User: The target is a NIL domain-containing protein from Chloroflexota.

Target sequence: MVTRNLRLNYPPTLAGRPVLQELIRSFELKVNLRQAHITLEEGWLEASVEGDPREIARAIAWLESEGVKVDQLGET

Starting antibody Fv: VH: DVQLQESGPGLVKPSQSLSLTCSVTGYPIAEGKFWNWIRQFPGNKLEWMGYIDWDGDTFYNPSLKNRVSITRDTSKNQFFLKLNSVTAEDTARYYCTRMLLYYNYWGQGTLVTVSA VL: DIVMTQSQKFMSTSVGDRVSITCKASQNVYRMLAWYQQKPGQSPKLLIYSASSRHTGVPDRFTGSGSGTDFTLTINNMKSEDLADYFCQQRFSDLLTFGAGTKLELK

The two are predicted to dock like this:
């Protein structure tokens, strides 16, 4: 069980999509929202995710397949 | 791999309580999210009844008007449904399920008939 | 409550046909929509998650499409083993809700 800090960046076409809710409901991860930034030009969320490293990897892959650019901000 | 199996009485009298057990093998329920009860009425309508989460928190369908409770015993790897004050309208096939994006497991269901 | 409407309760079809089953949500559920197949005497089986993604082992002839409020399950080259009830389910709300189902029958 590890904790990763992620930034979830989404293009304007995904603005308003509840990416955090989808993540929480789809994967066996504990998710805590840390920051959010929503403007006319960009949207991103910073969240910590805690769980099995393989489940975190699956969640990141799923987010990217749905059009979310995921930046890993480091562990701790 | 992960298997869910419902058990309990198939016949319940009106005004009594319905009690069912879901026995889970292949995965510890204390480590997984979203352990649900879903029922299917005659005529095939499906109704989500509620779930118990990995920390023991519960969430219920408001339409059941606080008649429902879901509990667990992590040492036996089981979770339970209790439905109070049953009527004939509660006659259904009851399923325990686990639902996530990739993980979708259903027991085979158990028929519960509410009849005098 | 998010009401899921499958307007056709029964659909008559023949082997080899292309069949489309529709589902409407009473509000935006984005892509948090699943399709299930249920054969007589069996539990529901997940076919499609996230509106269009096939679950493991689901044949390519099953396709899901749509987002927001309007969703479609399409079966291309229908086979006799595809005769079943089909249900949509939204997973956007904590209060999970299902469509009433569409039963495929032979013509």
């Amino acid at each position: 069980m590890v904790t990763r800090n992620l930034r979830l960046n989404y293009p304007p076409t995904l603005a308003g999509r509840p990416v955090l809710q989808e993540l929480i409901r789809s994967f066996e991860l504990k998710v805590n929202l840390r920051q959010a930034h929503i403007t006319l030009e960009e949207g991103w969320l910073e969240a910590s995710v805690e769980g099995d490293p393989r489940e975190i990897a699956r969640a990141i892959a799923w987010l990217e397949s749905e059009g979310v650019k995921v930046d890993q901000l480091g562990e701790t | 791999d992960v298997q869910l199996q419902e058990s309990g009485p198939g016949l319940v009298k009106p005004s009594q309580s319905l009690s069912l057990t879901c026995s889970v093998t292949g995965y510890p329920i204390a480590e997984g999210k979203f352990w649900n009860w879903i029922r299917q009425f005659p005529g095939n309508k499906l109704e989500w009844m509620g779930y118990i989460d990995w920390d023991g928190d519960t969430f219920y369908n408001p339409s059941l008007k606080n008649r429902v409770s879901i509990t667990r015993d992590t040492s036996k790897n089981q979770f339970f449904l209790k439905l109070n004050s049953v009527t004939a309208e509660d006659t259904a096939r009851y399923y325990c399920t686990r639902m996530l994006l990739y993980y979708n497991y259903w027991g085979q269901g158990t028929l519960v008939t509410v009849s005098a | 409550d998010i009401v899921m409407t499958q307007s056709q309760k029964f659909m008559s079809t023949s082997v080899g046909d292309r069949v489309s089953i529709t589902c409407k949500a009473s509000q935006n559920v984005y892509r948090m929509l699943a399709w299930y197949q249920q054969k007589p005497g069996q539990s529901p089986k997940l076919l499609i998650y996230s509106a269009s993604s096939r679950h493991t082992g689901v044949p390519d002839r099953f396709t899901g499409s749509g987002s927001g409020t309007d969703f479609t399950l399409t079966i291309n080259n229908m086979k006799s083993e595809d005769l079943a009830d089909y249900f949509c389910q939204q997973r956007f709300s904590d209060l999970l809700t299902f469509g009433a189902g569409t039963k495929l029958e032979l013509k």

Advisor: All structures and changes in binding discussed here are computed, and none has been checked by experiment.

User: I number each chain sequentially, with H: for heavy, L: for light and no prefix for the target. What does L:Asp94→Asn do?

Advisor: L:Asp94, in CDR-L3, forms a salt bridge with Arg25. The mutation is predicted to destabilize the complex. No reliable pose emerges, but since asparagine is similar in size and neutral, the lost charge pairing is the likely cause.

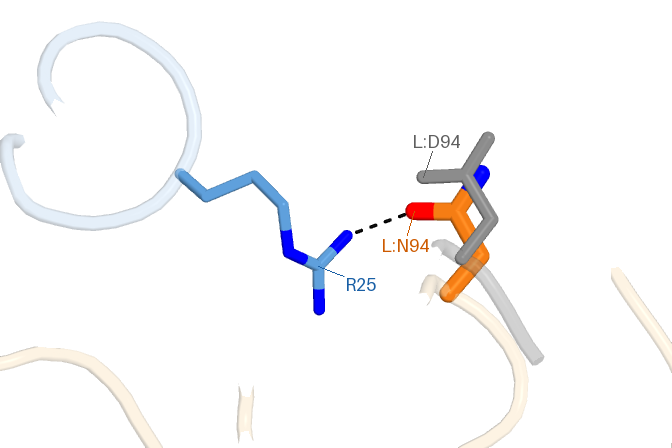
L:Asp94→Asn beside Arg25, with the old side chain gray, the new one orange and the target residue blue. Only one of the repeated predictions is pictured each time, with dashes for its possible hydrogen bonds; a bond that most other predictions lack is treated as absent in the text.

User: What about H:Tyr27→Asn?

Advisor: This CDR-H1 tyrosine lies against Glu28 and hydrogen-bonds to it. Predicted binding is greatly reduced. The variant's placement is uncertain, though asparagine may be too short to replace either interaction.

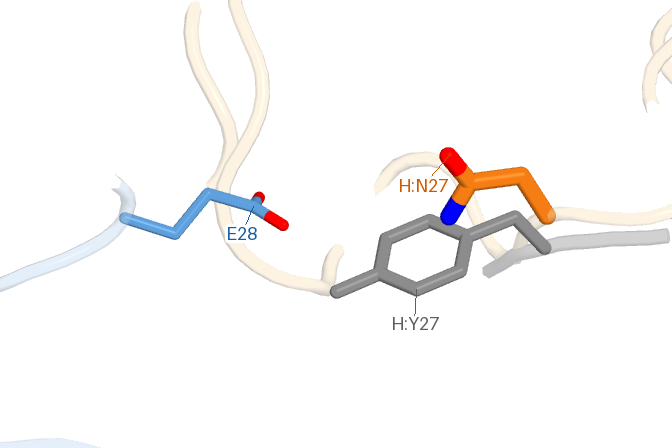
H:Tyr27→Asn near Glu28, with the variant overlaid on the earlier pose.

User: And H:Leu101→Phe?

Advisor: H:Leu101, in CDR-H3, makes a backbone-to-backbone hydrogen bond with Ser26 and nestles against Ser26, Phe27 and Trp62. Predicted affinity decreases sharply, and the complex cannot be modelled with confidence. The patch is largely hydrophobic, but a broad, rigid ring may not fit with the backbone held so close.

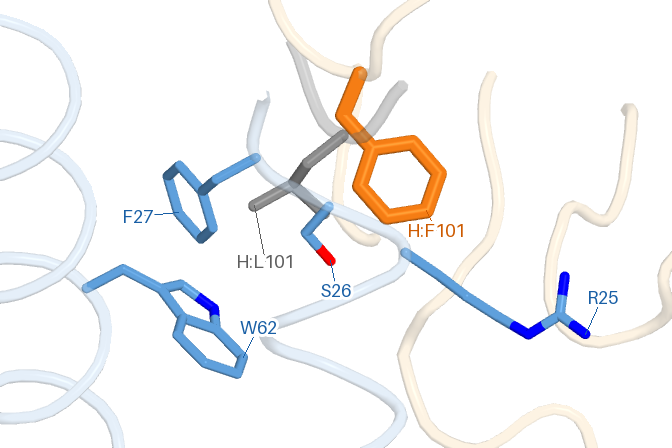
H:Leu101→Phe with Arg25, Ser26, Phe27 and Trp62.

User: How does H:Leu101→Val compare?

Advisor: It replaces the same leucine on Ser26, Phe27 and Trp62. Predicted binding is improved over the start, so this becomes the working design. Valine keeps the hydrogen bond and packing with Ser26 but leaves the two aromatic residues. Elsewhere, H:Tyr103 gains packing against Glu28 and Glu55, and L:Arg31 against Arg17. The smaller side chain may let the surrounding loops settle closer.

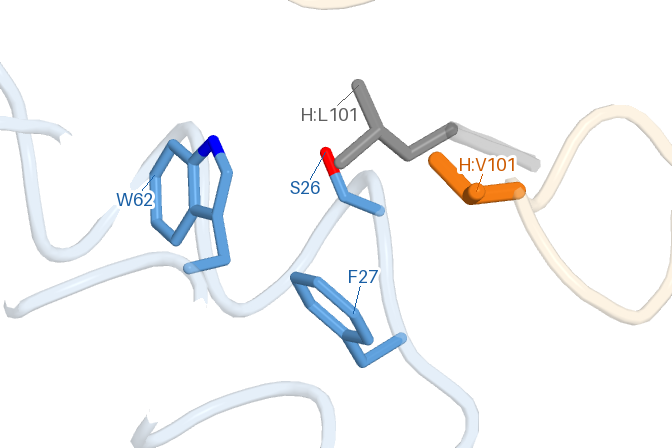
H:Leu101→Val with Ser26, Phe27 and Trp62.

User: What happens with L:Leu33→Val?

Advisor: This CDR-L1 leucine has no lasting contact with the target. Predicted binding is essentially unchanged, and the working design keeps leucine. Valine makes no lasting contact either, which probably explains the indifference.

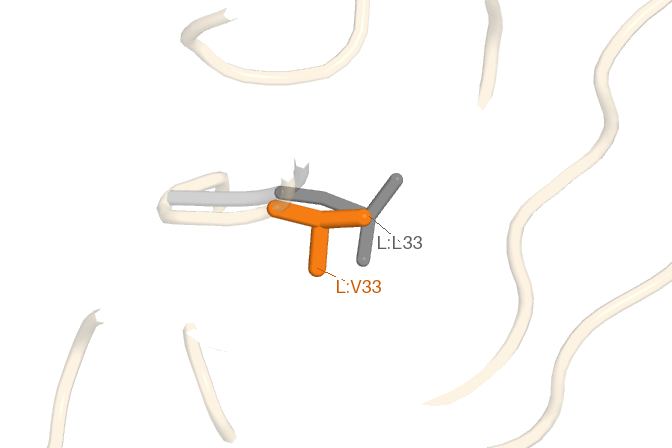
L:Leu33→Val, with no target residue near enough to draw.

User: What does H:Gly32→Ser do?

Advisor: H:Gly32, in CDR-H1, only grazes Glu28. Serine is predicted to destabilize the complex severely, and it yields no trustworthy pose. So faint a contact does not explain the loss. Glycine may allow a tight fit or backbone shape that positions its neighbour H:Lys33 against the target.

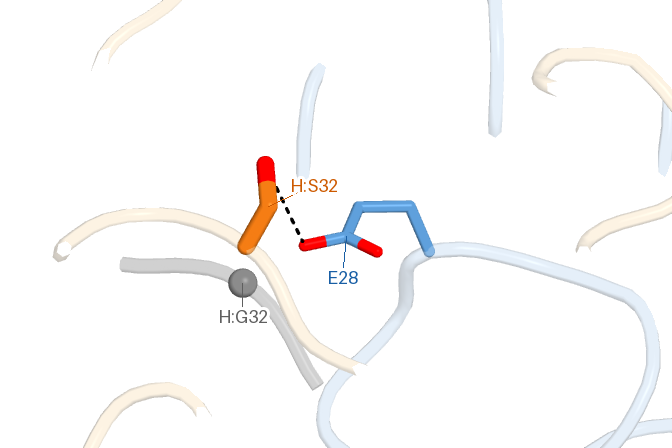
H:Gly32→Ser beside Glu28.

User: How does the combination H:Phe34→Gly/H:Val101→Leu/L:Val29→Ile fare?

Advisor: Beforehand, H:Phe34 in CDR-H1 rests on Arg25, H:Val101 holds Ser26, and L:Val29 in CDR-L1 has no persistent target contact. Predicted affinity increases greatly, and all three mutations enter the working design.

Neither H:Gly34 nor L:Ile29 steadily engages the target, while H:Leu101 keeps the Ser26 contacts and again reaches Phe27 and Trp62. The pose shifts: L:Arg31 gains packing and a backbone hydrogen bond with Glu66, and L:Met32 meets Trp62. In exchange, the hydrogen bond from H:Tyr27 to Glu28 goes, as does the packing of H:Trp54 on Lys30 and H:Leu100 on Phe27. Removing the phenyl ring may let the antibody reseat, but no single mutation can take the credit, and leucine alone did worse than valine in the earlier setting.

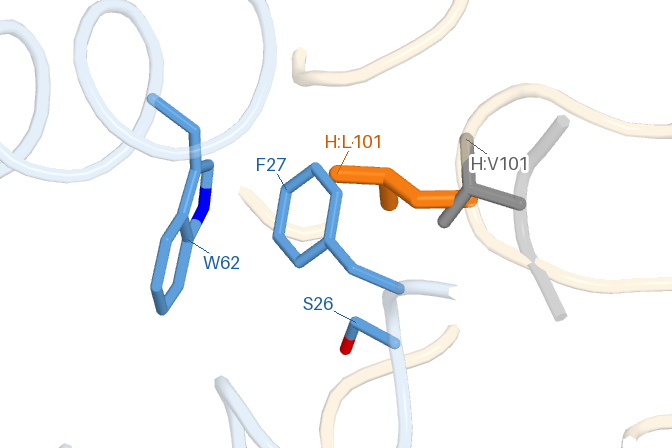
H:Val101→Leu with Ser26, Phe27 and Trp62.

User: What about H:Lys33→Phe?

Advisor: This CDR-H1 lysine hydrogen-bonds to the backbone of Ile24, Phe27 and Leu29. It also lies against Glu28 and bonds to it through its own backbone. Predicted binding is much reduced, with no dependable pose. Lysine's ammonium group probably caps the carbonyls exposed where the target helix ends, which a phenyl ring cannot do.

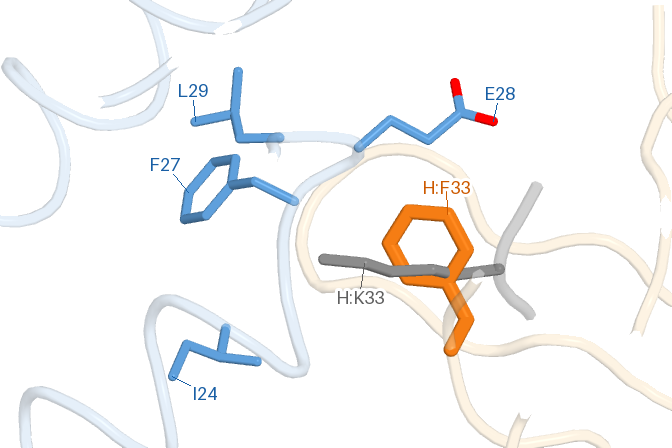
H:Lys33→Phe with Ile24, Phe27, Glu28 and Leu29.

User: And H:Leu100→Tyr?

Advisor: H:Leu100, in CDR-H3, sits against Ser26 and Glu28. The mutation is predicted to destabilize the complex strongly. Its new contacts cannot be assigned reliably, but tyrosine may be too bulky for a site so near the target's backbone.

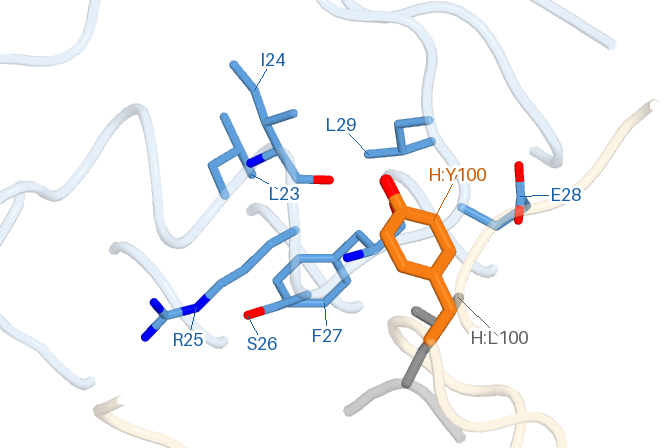
H:Leu100→Tyr overlaid on the earlier pose, with target residues Leu23 through Leu29.

User: What comes of H:Tyr103→Ser?

Advisor: This CDR-H3 tyrosine leans on Glu28 and Glu55. There is a large decrease in predicted affinity. Serine merely brushes Glu55, while H:Leu100 loses its packing with Ser26 and L:Phe92 with Glu22. L:Arg31 trades its backbone hydrogen bond to Glu66 for a salt bridge. The ring seems to supply a broad surface that steadies the wider interface.

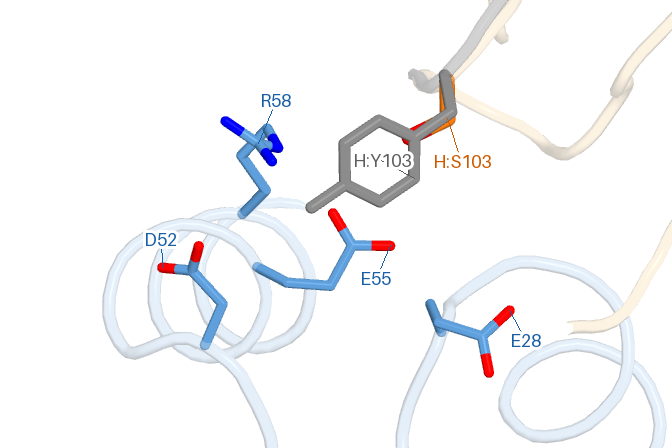
H:Tyr103→Ser with Glu28, Asp52, Glu55 and Arg58.

User: The next step is H:Arg98→Gln/H:Tyr102→Trp/L:Tyr49→Phe. What happens?

Advisor: In CDR-H3, H:Arg98 forms a salt bridge with Glu28 and H:Tyr102 lies against Arg58, which the framework residue L:Tyr49 just reaches. Together, the mutations greatly reduce predicted binding.

Glutamine hardly meets Glu28, tryptophan stays on Arg58, and phenylalanine has no stable contact. L:Tyr30 gains a hydrogen bond to the Arg17 backbone, L:Met32 replaces L:Phe92 against Glu22, and L:Arg31 swaps its backbone bond to Glu66 for a salt bridge. Losing the charge partner of Glu28 is a plausible cause, though this step does not isolate it.

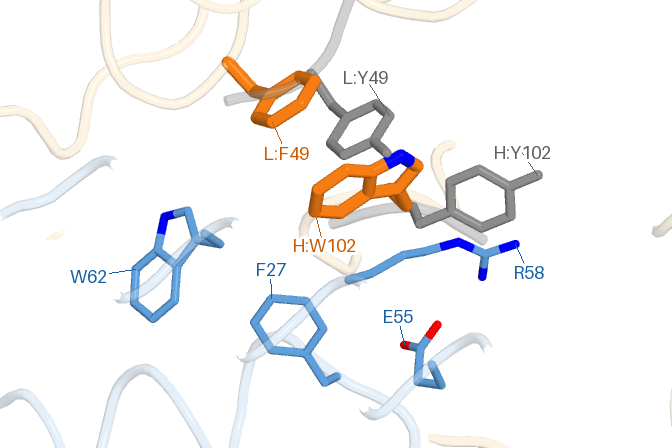
H:Tyr102→Trp/L:Tyr49→Phe with Phe27, Glu55, Arg58 and Trp62.

User: How about H:Lys33→Leu/H:Leu101→Tyr/L:Ser50→Val?

Advisor: H:Lys33 bonds to the target backbone around Glu28, H:Leu101 covers Ser26, Phe27 and Trp62, and L:Ser50 in CDR-L2 skims Trp62. The trio is predicted to destabilize the complex greatly, leaving no convincing pose. Removing the lysine and placing a ring at H:101 both echo earlier losses, but the three effects cannot be separated.

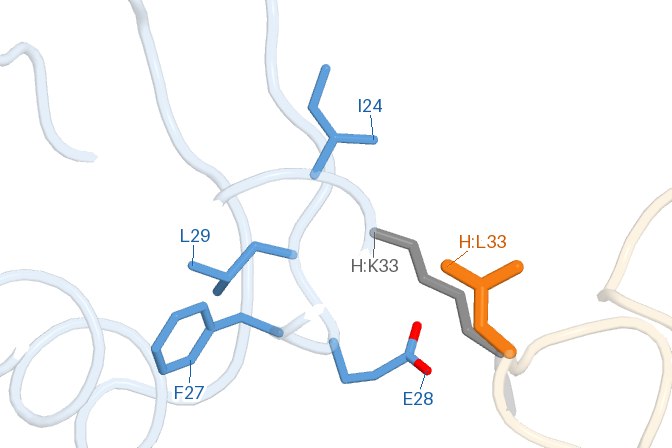
H:Lys33→Leu overlaid on the earlier pose, with Ile24, Phe27, Glu28 and Leu29.

User: And H:Tyr103→Asp/L:Arg91→Met/L:Ser93→Gly?

Advisor: H:Tyr103 rests against Glu28 and Glu55. In CDR-L3, the backbone of L:Arg91 hydrogen-bonds to Arg25, which L:Ser93 touches lightly. Predicted affinity decreases steeply. Aspartate holds no steady contact, and methionine and glycine only graze Arg25. A negative charge near two glutamates is probably unfavorable, although the lost ring and hydrogen bond could matter as much.

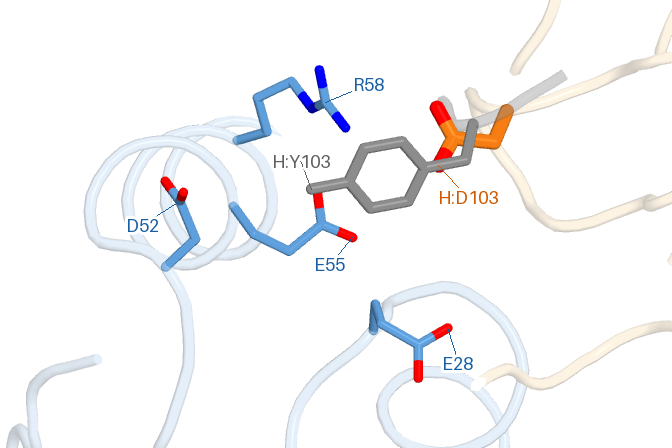
H:Tyr103→Asp with Glu28, Asp52, Glu55 and Arg58.

User: What does H:Tyr27→Phe do?

Advisor: In the working design, this tyrosine has only a glancing contact with Glu28. Predicted binding is about the same, so tyrosine stays. Phenylalanine makes no lasting contact, and H:Lys33 loses its packing against Glu28. The hydroxyl is probably dispensable because its hydrogen bond disappeared when the pose shifted. The earlier asparagine removed the ring as well, in a design that still had that bond.

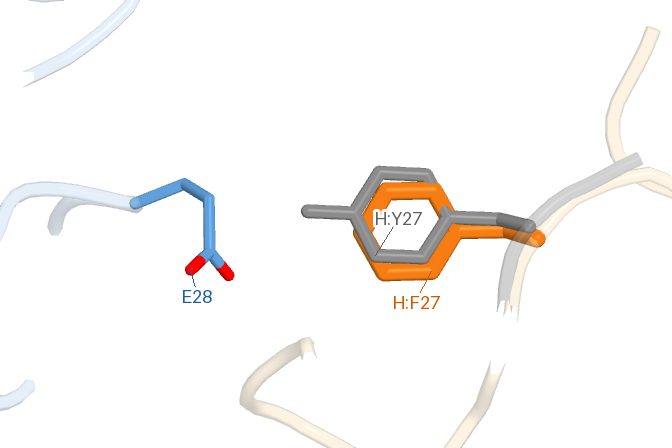
H:Tyr27→Phe beside Glu28.

User: What about H:Leu100→Met?

Advisor: The leucine contacts Ser26 and Glu28. With methionine, predicted binding is heavily reduced. The new side chain keeps both contacts and adds Phe27. H:Tyr102 also meets Phe27, H:Tyr27 regains its bond to Glu28, and L:Tyr30 reaches Gly16. However, H:Tyr103 leaves Glu55, L:Met32 leaves Trp62, and L:Arg31 loses its backbone bond to Glu66. The contacts alone do not explain so large a loss, though branched leucine may support a better overall seating.

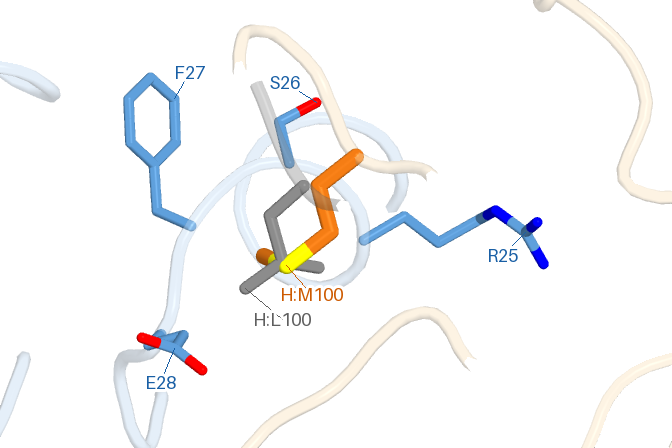
H:Leu100→Met with Arg25, Ser26, Phe27 and Glu28.

User: And H:Leu101→Met?

Advisor: This leucine bonds to Ser26 backbone to backbone and fits against Ser26, Phe27 and Trp62. Methionine is predicted to stabilize the complex and joins the working design. Its contacts are the same, so they do not account for the gain. A flexible, unbranched chain may follow the aromatic surfaces more comfortably.

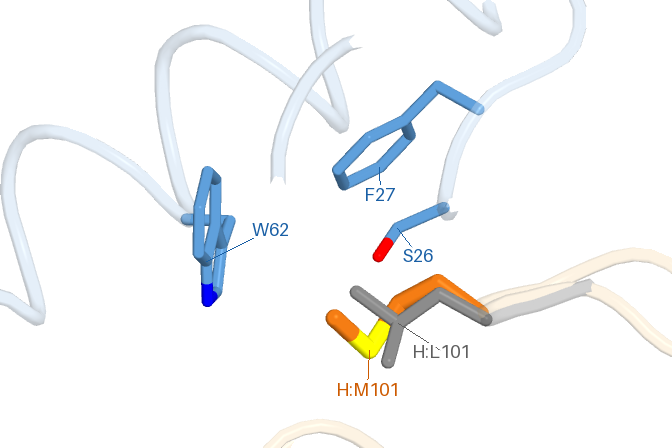
H:Leu101→Met with Ser26, Phe27 and Trp62.

User: Which design is best overall?

Advisor: It carries H:Phe34→Gly/H:Leu101→Met/L:Val29→Ile, and its predicted binding is greatly improved over the start, with a confidently modelled interface.

Final sequence: VH: DVQLQESGPGLVKPSQSLSLTCSVTGYPIAEGKGWNWIRQFPGNKLEWMGYIDWDGDTFYNPSLKNRVSITRDTSKNQFFLKLNSVTAEDTARYYCTRMLMYYNYWGQGTLVTVSA VL: DIVMTQSQKFMSTSVGDRVSITCKASQNIYRMLAWYQQKPGQSPKLLIYSASSRHTGVPDRFTGSGSGTDFTLTINNMKSEDLADYFCQQRFSDLLTFGAGTKLELK

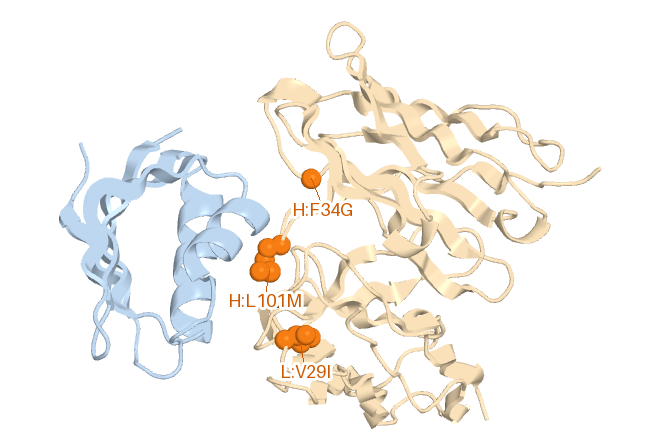
The whole final complex, with the target pale blue, the binder pale orange and side chains that differ from the start as orange spheres.

User: What does this target want from a binder?

Advisor: The predictions favor a grip on the helix end and loop from Ile24 to Leu29. Its polar anchors are lysine at H:33 for the target backbone, a negative charge at L:94 for Arg25 and, on less direct evidence, arginine at H:98 for Glu28. The CDR-L3 backbone also holds Arg25.

Around these, they favor leucine at H:100, tyrosine at H:103 and a nonaromatic hydrophobic residue at H:101, where methionine beats leucine in the shifted pose. That pose brings L:Met32 onto Trp62 and the backbone of L:Arg31 to Glu66. It comes with glycine at H:34 and isoleucine at L:29, whose separate contributions are unknown.

The predictions argue against removing the charged anchors, placing aromatic rings at H:33, H:100 or H:101, adding a side chain at H:Gly32, or shrinking H:Tyr103. Hydrophobic character alone is a poor guide, since the same leucine-to-methionine mutation raises predicted affinity at H:101 and sharply lowers it at H:100.